Scientist: The starting design is an 86-residue minibinder: MRELYEYVIERLREIDEGSPEDLLLILLIIFEFMEENIDDEDLRKLVKAMLKPLLEYLKENRGKTKKFRNIYEAIEDLLDFIDDAD

Its target is a STAS/SEC14 domain-containing protein from Corallococcus: MEHQIREWTCGAHRIRMTAPDVLHTKYTGVVGLQDAKWALRVYEEMAAKGPFYLVAEVPGSELPAESRKYLANNVRAEWMRSVVYVGSDLSQRVVGKAMSVAMLLTGHAASFDTVFVDTMAQAEAWVDAHRLDHAPRRVG

The predicted pose of the binder on its target:
């Protein structure tokens, strides 16, 4: 059965479903409140199918406080198997970790991993490894 | 715990003379510690105590770079989330 590749855009921002359980997002410039609301709708649609990996390319992006607060209040931790940030600088890592803690405080899930890598190839390798470690085992 | 708090305070006093990267690394350590211990109320209180002087430093320096303002606001929001969880 062929996979359908879905893509969503909002201004300079793009979200692409690269696998049934993977969203690849590329944020460019300021992620304003309208952009954050748009992204949440995509996350909700994806979460309806099950937990997923969120891979986010962040070079050149900025997540203002209003958008951060909106996402932290509305994204559910149980939606995420993990969040993988690609190409982040040190200040973006601090902000990303703060958001992860906030989502865990407001969510129902026990935990999810927040990971920082330099390249998309590293992100893909990490997701592949994580998926194998958490694959359901066959009962023999 | 009191010794760790005083160590963080001492490092914060040195940041005015040092690199902003040191502040960012300290914040990462604090947040990773909290993430690993998310359900521990006593540790959340300790994290609040460590974040408050960092927040005051960032308030005094928020005009220096956009980075400091973004981090200041992220810490402020996180403290609100911690208060709501407690």

How does the binder sit?

Colleague: All structures and binding effects here are computed, not measured. Binder helices 2 and 4 cover a largely nonpolar helical stretch of the target, from L90 to T106. Binder E35 and K66 form salt bridges with target K97 and E62, respectively.

Scientist: Say we engineer F81V into the binder. Gain, loss, or no real change?

Colleague: A predicted gain. In helix 4, phenylalanine touches target A72, N73, A102 and T106. Valine gives up A72 and N73 but adds L105, so a compact hydrophobic group may fit that helix better. Elsewhere, binder E35 gains a hydrogen bond to target S100. This variant becomes the current lead.

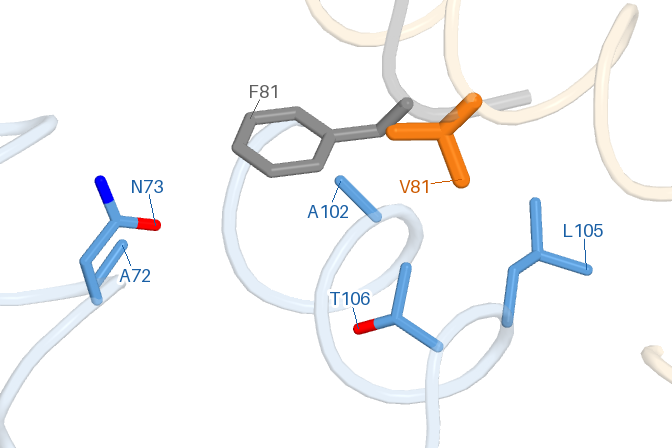
F81V beside target A72, N73, A102, L105 and T106, with the old side chain gray, the new orange and target residues blue. Here and below, any dashes link polar atoms that lie close in one sampled model; the text goes by what most predictions agree on, which may be fewer bonds.

Scientist: Are L24F, F31L and A74S together deleterious?

Colleague: Yes, they are predicted to be, and the binder docks differently. Position 24 leaves target L90, S91 and V94 for L105, while position 31 trades target K97 for V101. Position 74 loses target R68 and V95 and only grazes its new neighbours. No single substitution can be blamed.

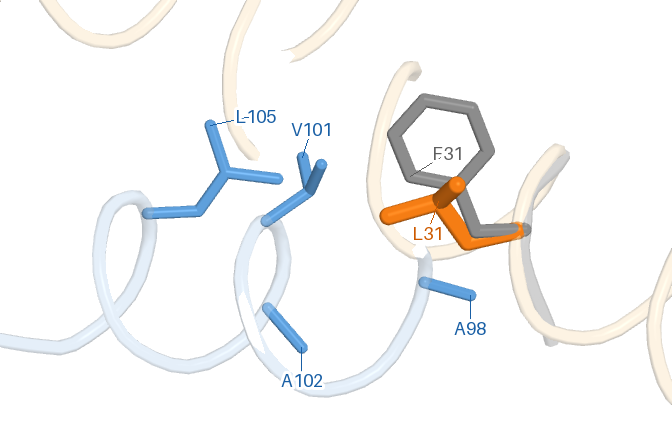
F31L near target A98, V101, A102 and L105, with the old binder superimposed on the new pose.

Scientist: Briefly: L24M, A74V and D77Y, and binding?

Colleague: Predicted to impair it severely, with no reliable docking to inspect. Tyrosine cannot keep binder D77's salt bridge to target R68, and valine may crowd the spot where alanine meets target R68 and V95, but those are inferences.

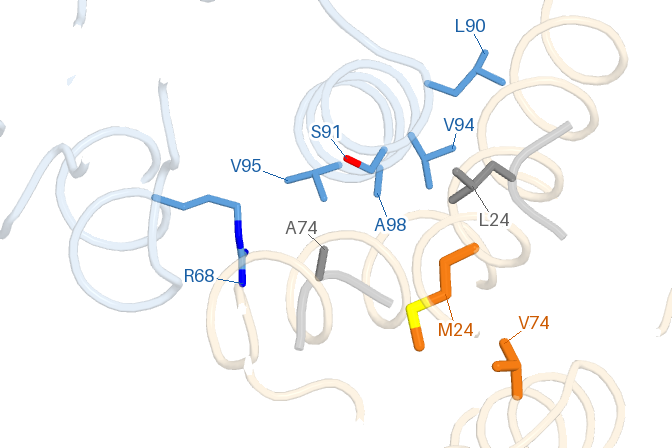
L24M and A74V overlaid on the lead's pose, near target R68, L90, S91, V94 and V95.

Scientist: Real talk, is L24Q bad news?

Colleague: Yes, predicted binding suffers. Like leucine, glutamine reaches from helix 2 to target L90, S91 and V94, and it adds a hydrogen bond to the S91 backbone. That apparently doesn't repay the cost of putting a polar amide against a mostly greasy patch.

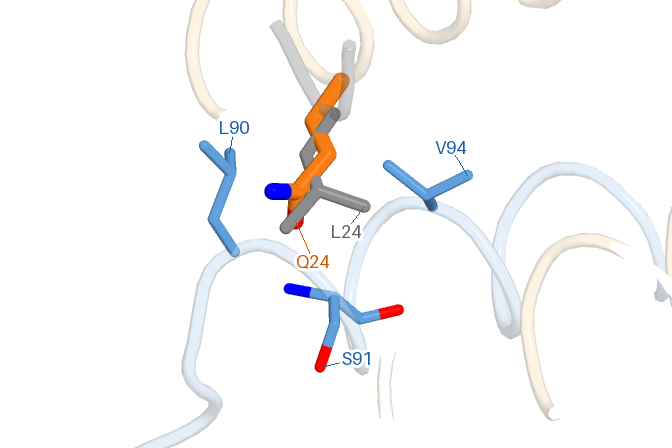
L24Q beside target L90, S91 and V94.

Scientist: Would a variant with L28A, E35D and N70R be a stronger or weaker candidate?

Colleague: Much weaker, it seems, as the prediction finds no convincing placement. In the lead, L28 lies against target R93, V94 and K97, E35 pairs with target K97, and N70 hardly reaches the target. Shortening the first two plausibly removes support, though the effects can't be separated.

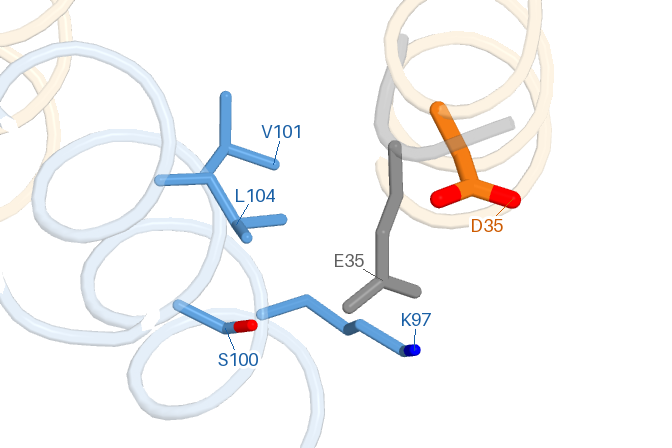
E35D overlaid on the lead's pose, near target K97, S100, V101 and L104.

Scientist: Say we introduce F31M, K66F and A74P. Gain, loss, or no real change?

Colleague: A large predicted loss, leaving the bound arrangement uncertain. Phenylalanine lacks the charge that pairs binder K66 with target E62, and proline may distort helix 4. Methionine's own effect beside target K97 and A98 is unknown.

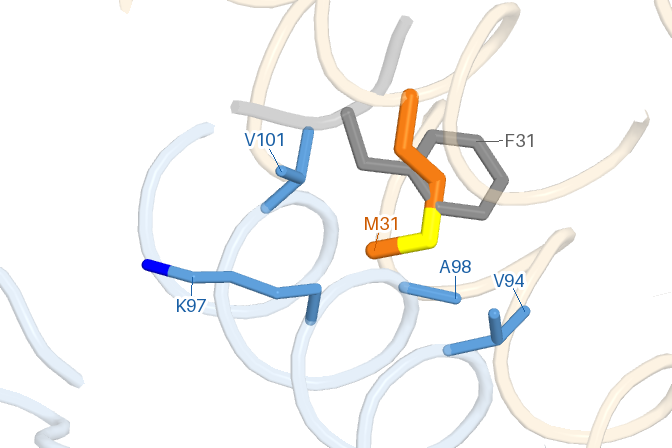
F31M overlaid on the lead's pose, near target V94, K97, A98 and V101.

Scientist: Is combining L24K, F31L and E35L deleterious?

Colleague: Yes, severely in the prediction, and no trustworthy complex emerges. Possible causes are the charge introduced beside target L90 and V94, and the removal of the carboxylate that engages target K97 and S100.

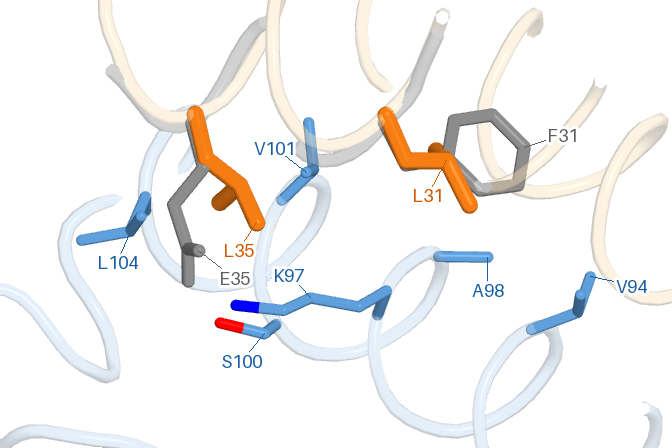
E35L and F31L overlaid on the lead's pose, near target K97, A98, S100 and L104.

Scientist: What about L24F, K66Y and L78E?

Colleague: They greatly impair modelled binding, and the pose is unresolved. Binder L78 rests on target A98, V101 and A102, where burying a glutamate should be costly. Losing the lysine that pairs with target E62 may add to the damage.

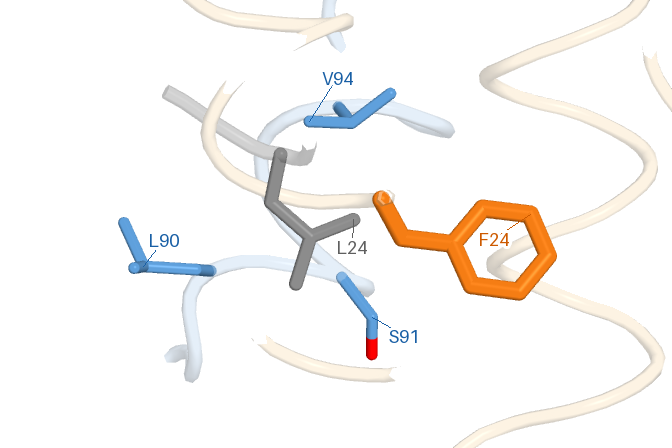
L24F overlaid on the lead's pose, near target L90, S91 and V94.

Scientist: Is D77G bad news?

Colleague: Yes, computed binding falls. The aspartate forms a salt bridge with target R68 and leans on K69, whereas glycine makes no lasting contact. The lost charge pairing probably matters, and glycine may also loosen helix 4.

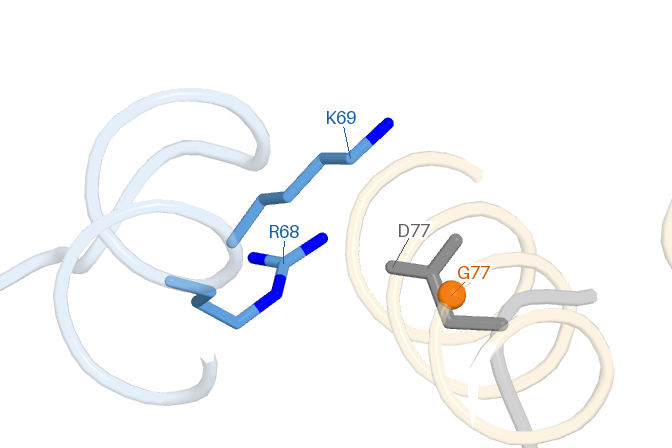
D77G beside target R68 and K69.

Scientist: Would the L25F variant be stronger or weaker?

Colleague: Far weaker, by prediction. Both side chains touch target L90 from helix 2, so the contacts don't explain the drop.

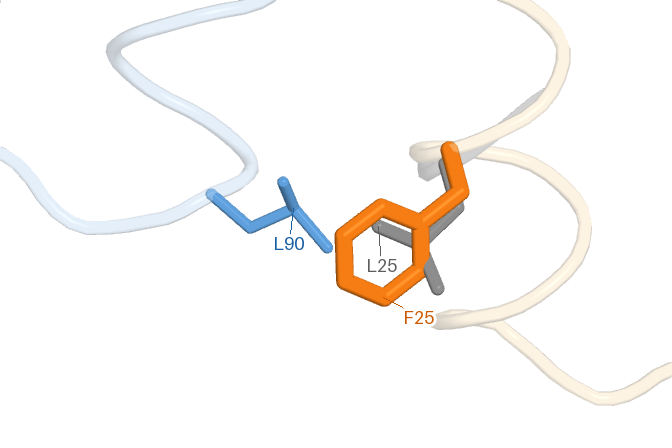
L25F beside target L90.

Scientist: Say we make E56K. Gain, loss, or no real change?

Colleague: No real change is expected. Neither residue keeps contact with the target from helix 3, which may be why the charge reversal is tolerated. It isn't carried forward, so the current lead still has only F81V.

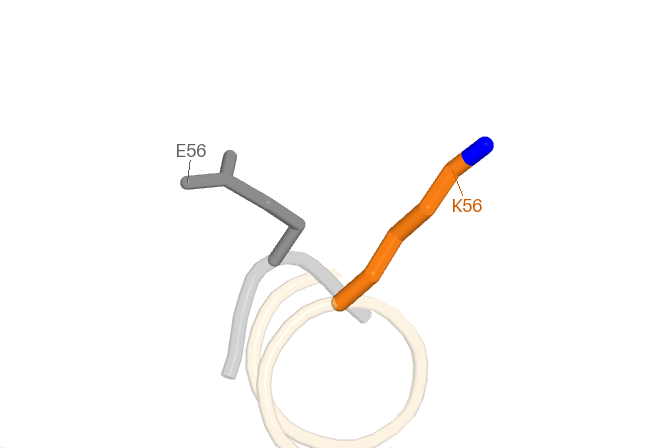
E56K, with no target residue close enough to draw.

Scientist: Are L24F, L28F and I71V together deleterious?

Colleague: No, they are predicted to be advantageous. F24 keeps target L90 and S91, while F28 keeps target R93 and K97 and reaches F116, a possible aromatic partner. Both lose target V94, but V71 settles against target S91 and V94, which isoleucine only brushed. The credit belongs to the set, and all three join the current lead.

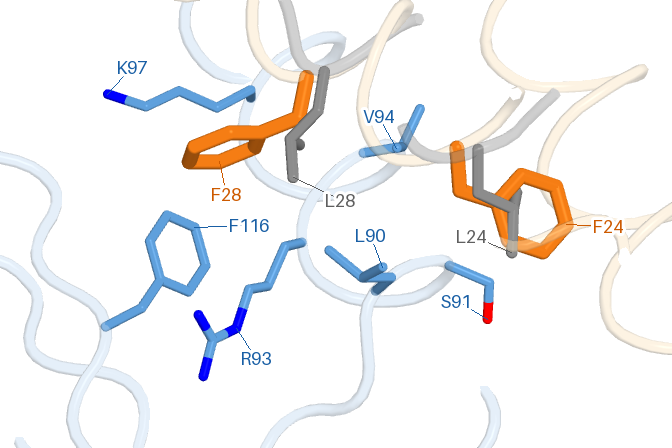
L28F and L24F beside target L90, S91, R93, V94, K97 and F116.

Scientist: Briefly: F31L alone, and binding?

Colleague: Predicted to improve it. Leucine keeps target K97 and A98 while releasing V94. Along helix 2, binder L25, M34 and E35 gain contact with target L90, L105 and V101, respectively, suggesting that a smaller residue lets the helix seat better. The earlier losing variants with F31L had other substitutions and a different background. Here it enters the current lead.

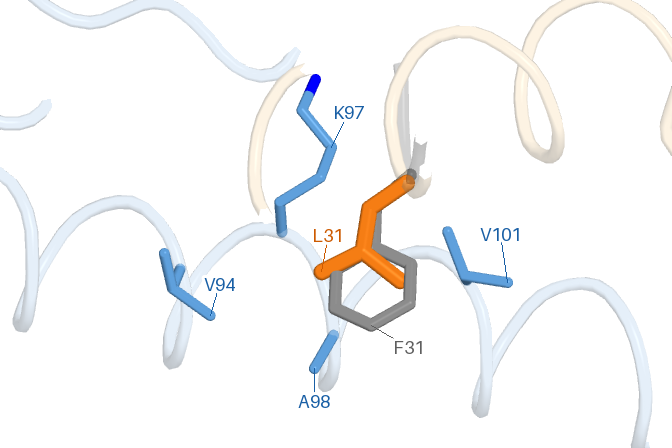
F31L beside target V94, K97, A98 and V101.

Scientist: Is I38L bad news?

Colleague: No, the predicted news is neutral. Either isomer reaches from the binder's loop to target L104 and L105, apparently giving similar hydrophobic cover. The lead keeps isoleucine.

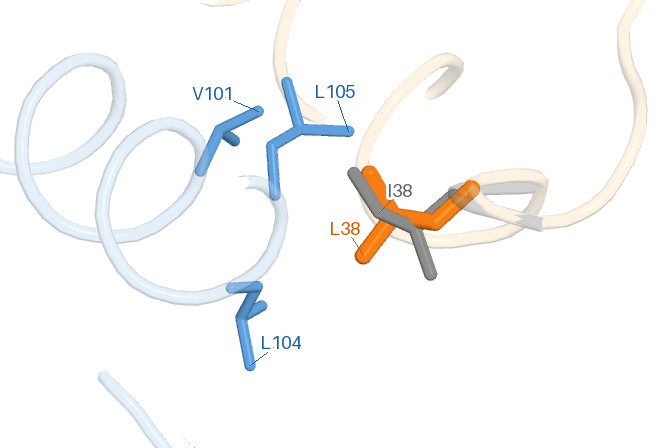
I38L beside target V101, L104 and L105.

Scientist: Would L31W make a stronger or weaker candidate?

Colleague: A much weaker one, as modelled. Tryptophan still meets target K97 and A98, but binder L25, M34 and E35 lose packing against target L90, L105 and K97, respectively. Its bulk may prop helix 2 away, consistent with leucine outperforming phenylalanine.

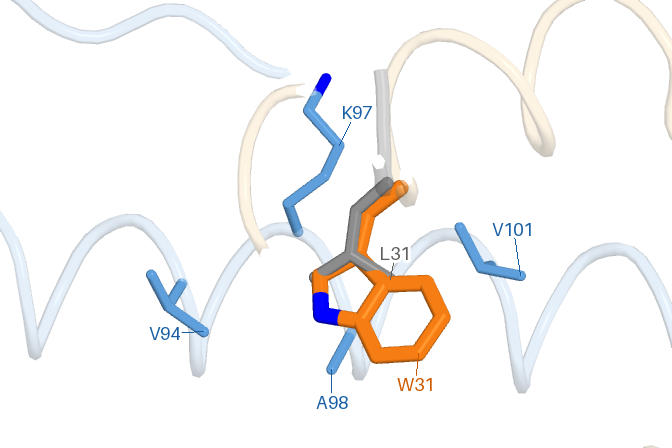
L31W beside target V94, K97, A98 and V101.

Scientist: Say we put in I38Y. Gain, loss, or no real change?

Colleague: No real change in predicted binding. Tyrosine retains target L104 and L105, although binder E21 and L25 slip off target L90. The loop seems to have room for a ring without profiting from it, and isoleucine stays.

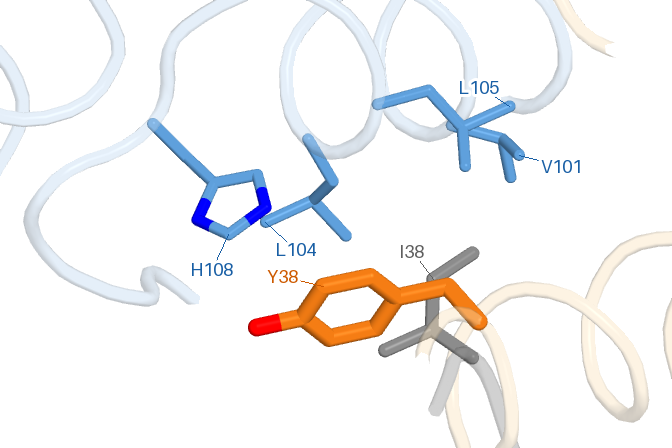
I38Y beside target V101, L104, L105 and H108.

Scientist: Is V71L deleterious?

Colleague: Yes, the predicted harm is large. Leucine touches target S91 and V94 as valine does, but binder N70 loses its hydrogen bond to target E62, and binder E21 and L25 lose target L90. The longer side chain may disturb how both helices sit.

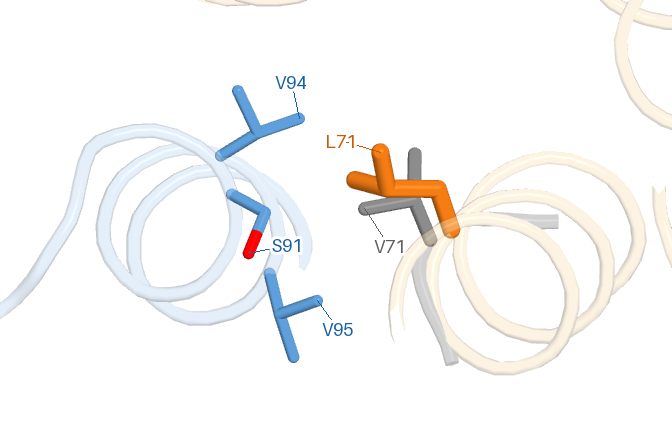
V71L beside target S91, V94 and V95.

Scientist: Briefly: F24V and binding?

Colleague: Expected to impair it sharply. Phenylalanine lies against target L90 and S91, while valine holds no stable contact and is probably too short. Binder E21, M34 and E35 lose packing too.

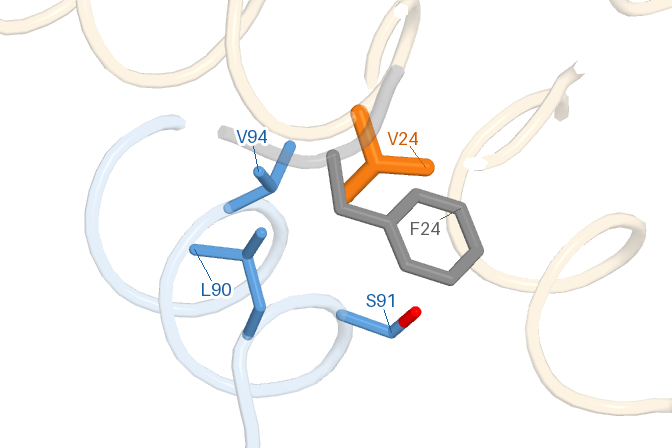
F24V beside target L90, S91 and V94.

Scientist: Which design is best overall?

Colleague: The one carrying L24F, L28F, F31L, I71V and F81V, which has a confidently modelled interface and is predicted to bind far better than the start: MRELYEYVIERLREIDEGSPEDLFLILFIILEFMEENIDDEDLRKLVKAMLKPLLEYLKENRGKTKKFRNVYEAIEDLLDVIDDAD

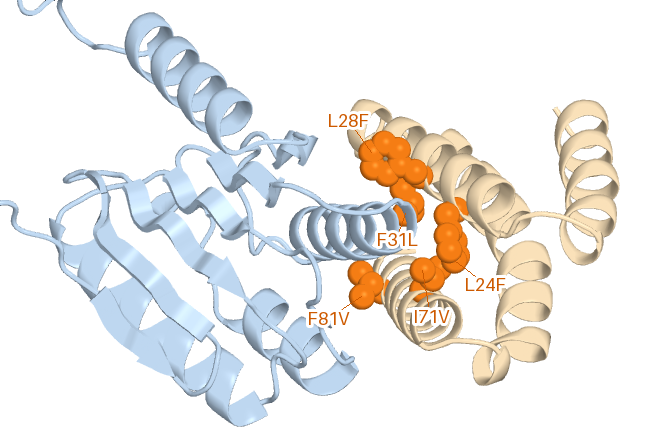
The final complex, with the target pale blue, the binder pale orange and side chains that differ from the start as orange spheres.

Scientist: So what does this target want from a binder?

Colleague: The predictions favor hydrophobic side chains of the appropriate size along binder helices 2 and 4. Position 24 needs nonpolar reach toward target L90 and S91, and phenylalanine does well there in combination with F28, near target F116, and a compact V71. Leucine suits binder positions 25 and 31, and valine suits 81. Binder L78 covers target A98, V101 and A102, while loop position 38 accepts isoleucine, leucine or tyrosine.

Around that core, they favor complementary charges: binder D77 with target R68 and K69, binder E35 with target K97, and binder K66 with target E62. Of these, only D77 is tested alone. They disfavor extra bulk at binder positions 25, 31 and 71, a short or polar residue at 24, and glycine at 77. Less certainly, since the evidence comes from combined substitutions, they also argue against charges on the nonpolar face and proline in helix 4.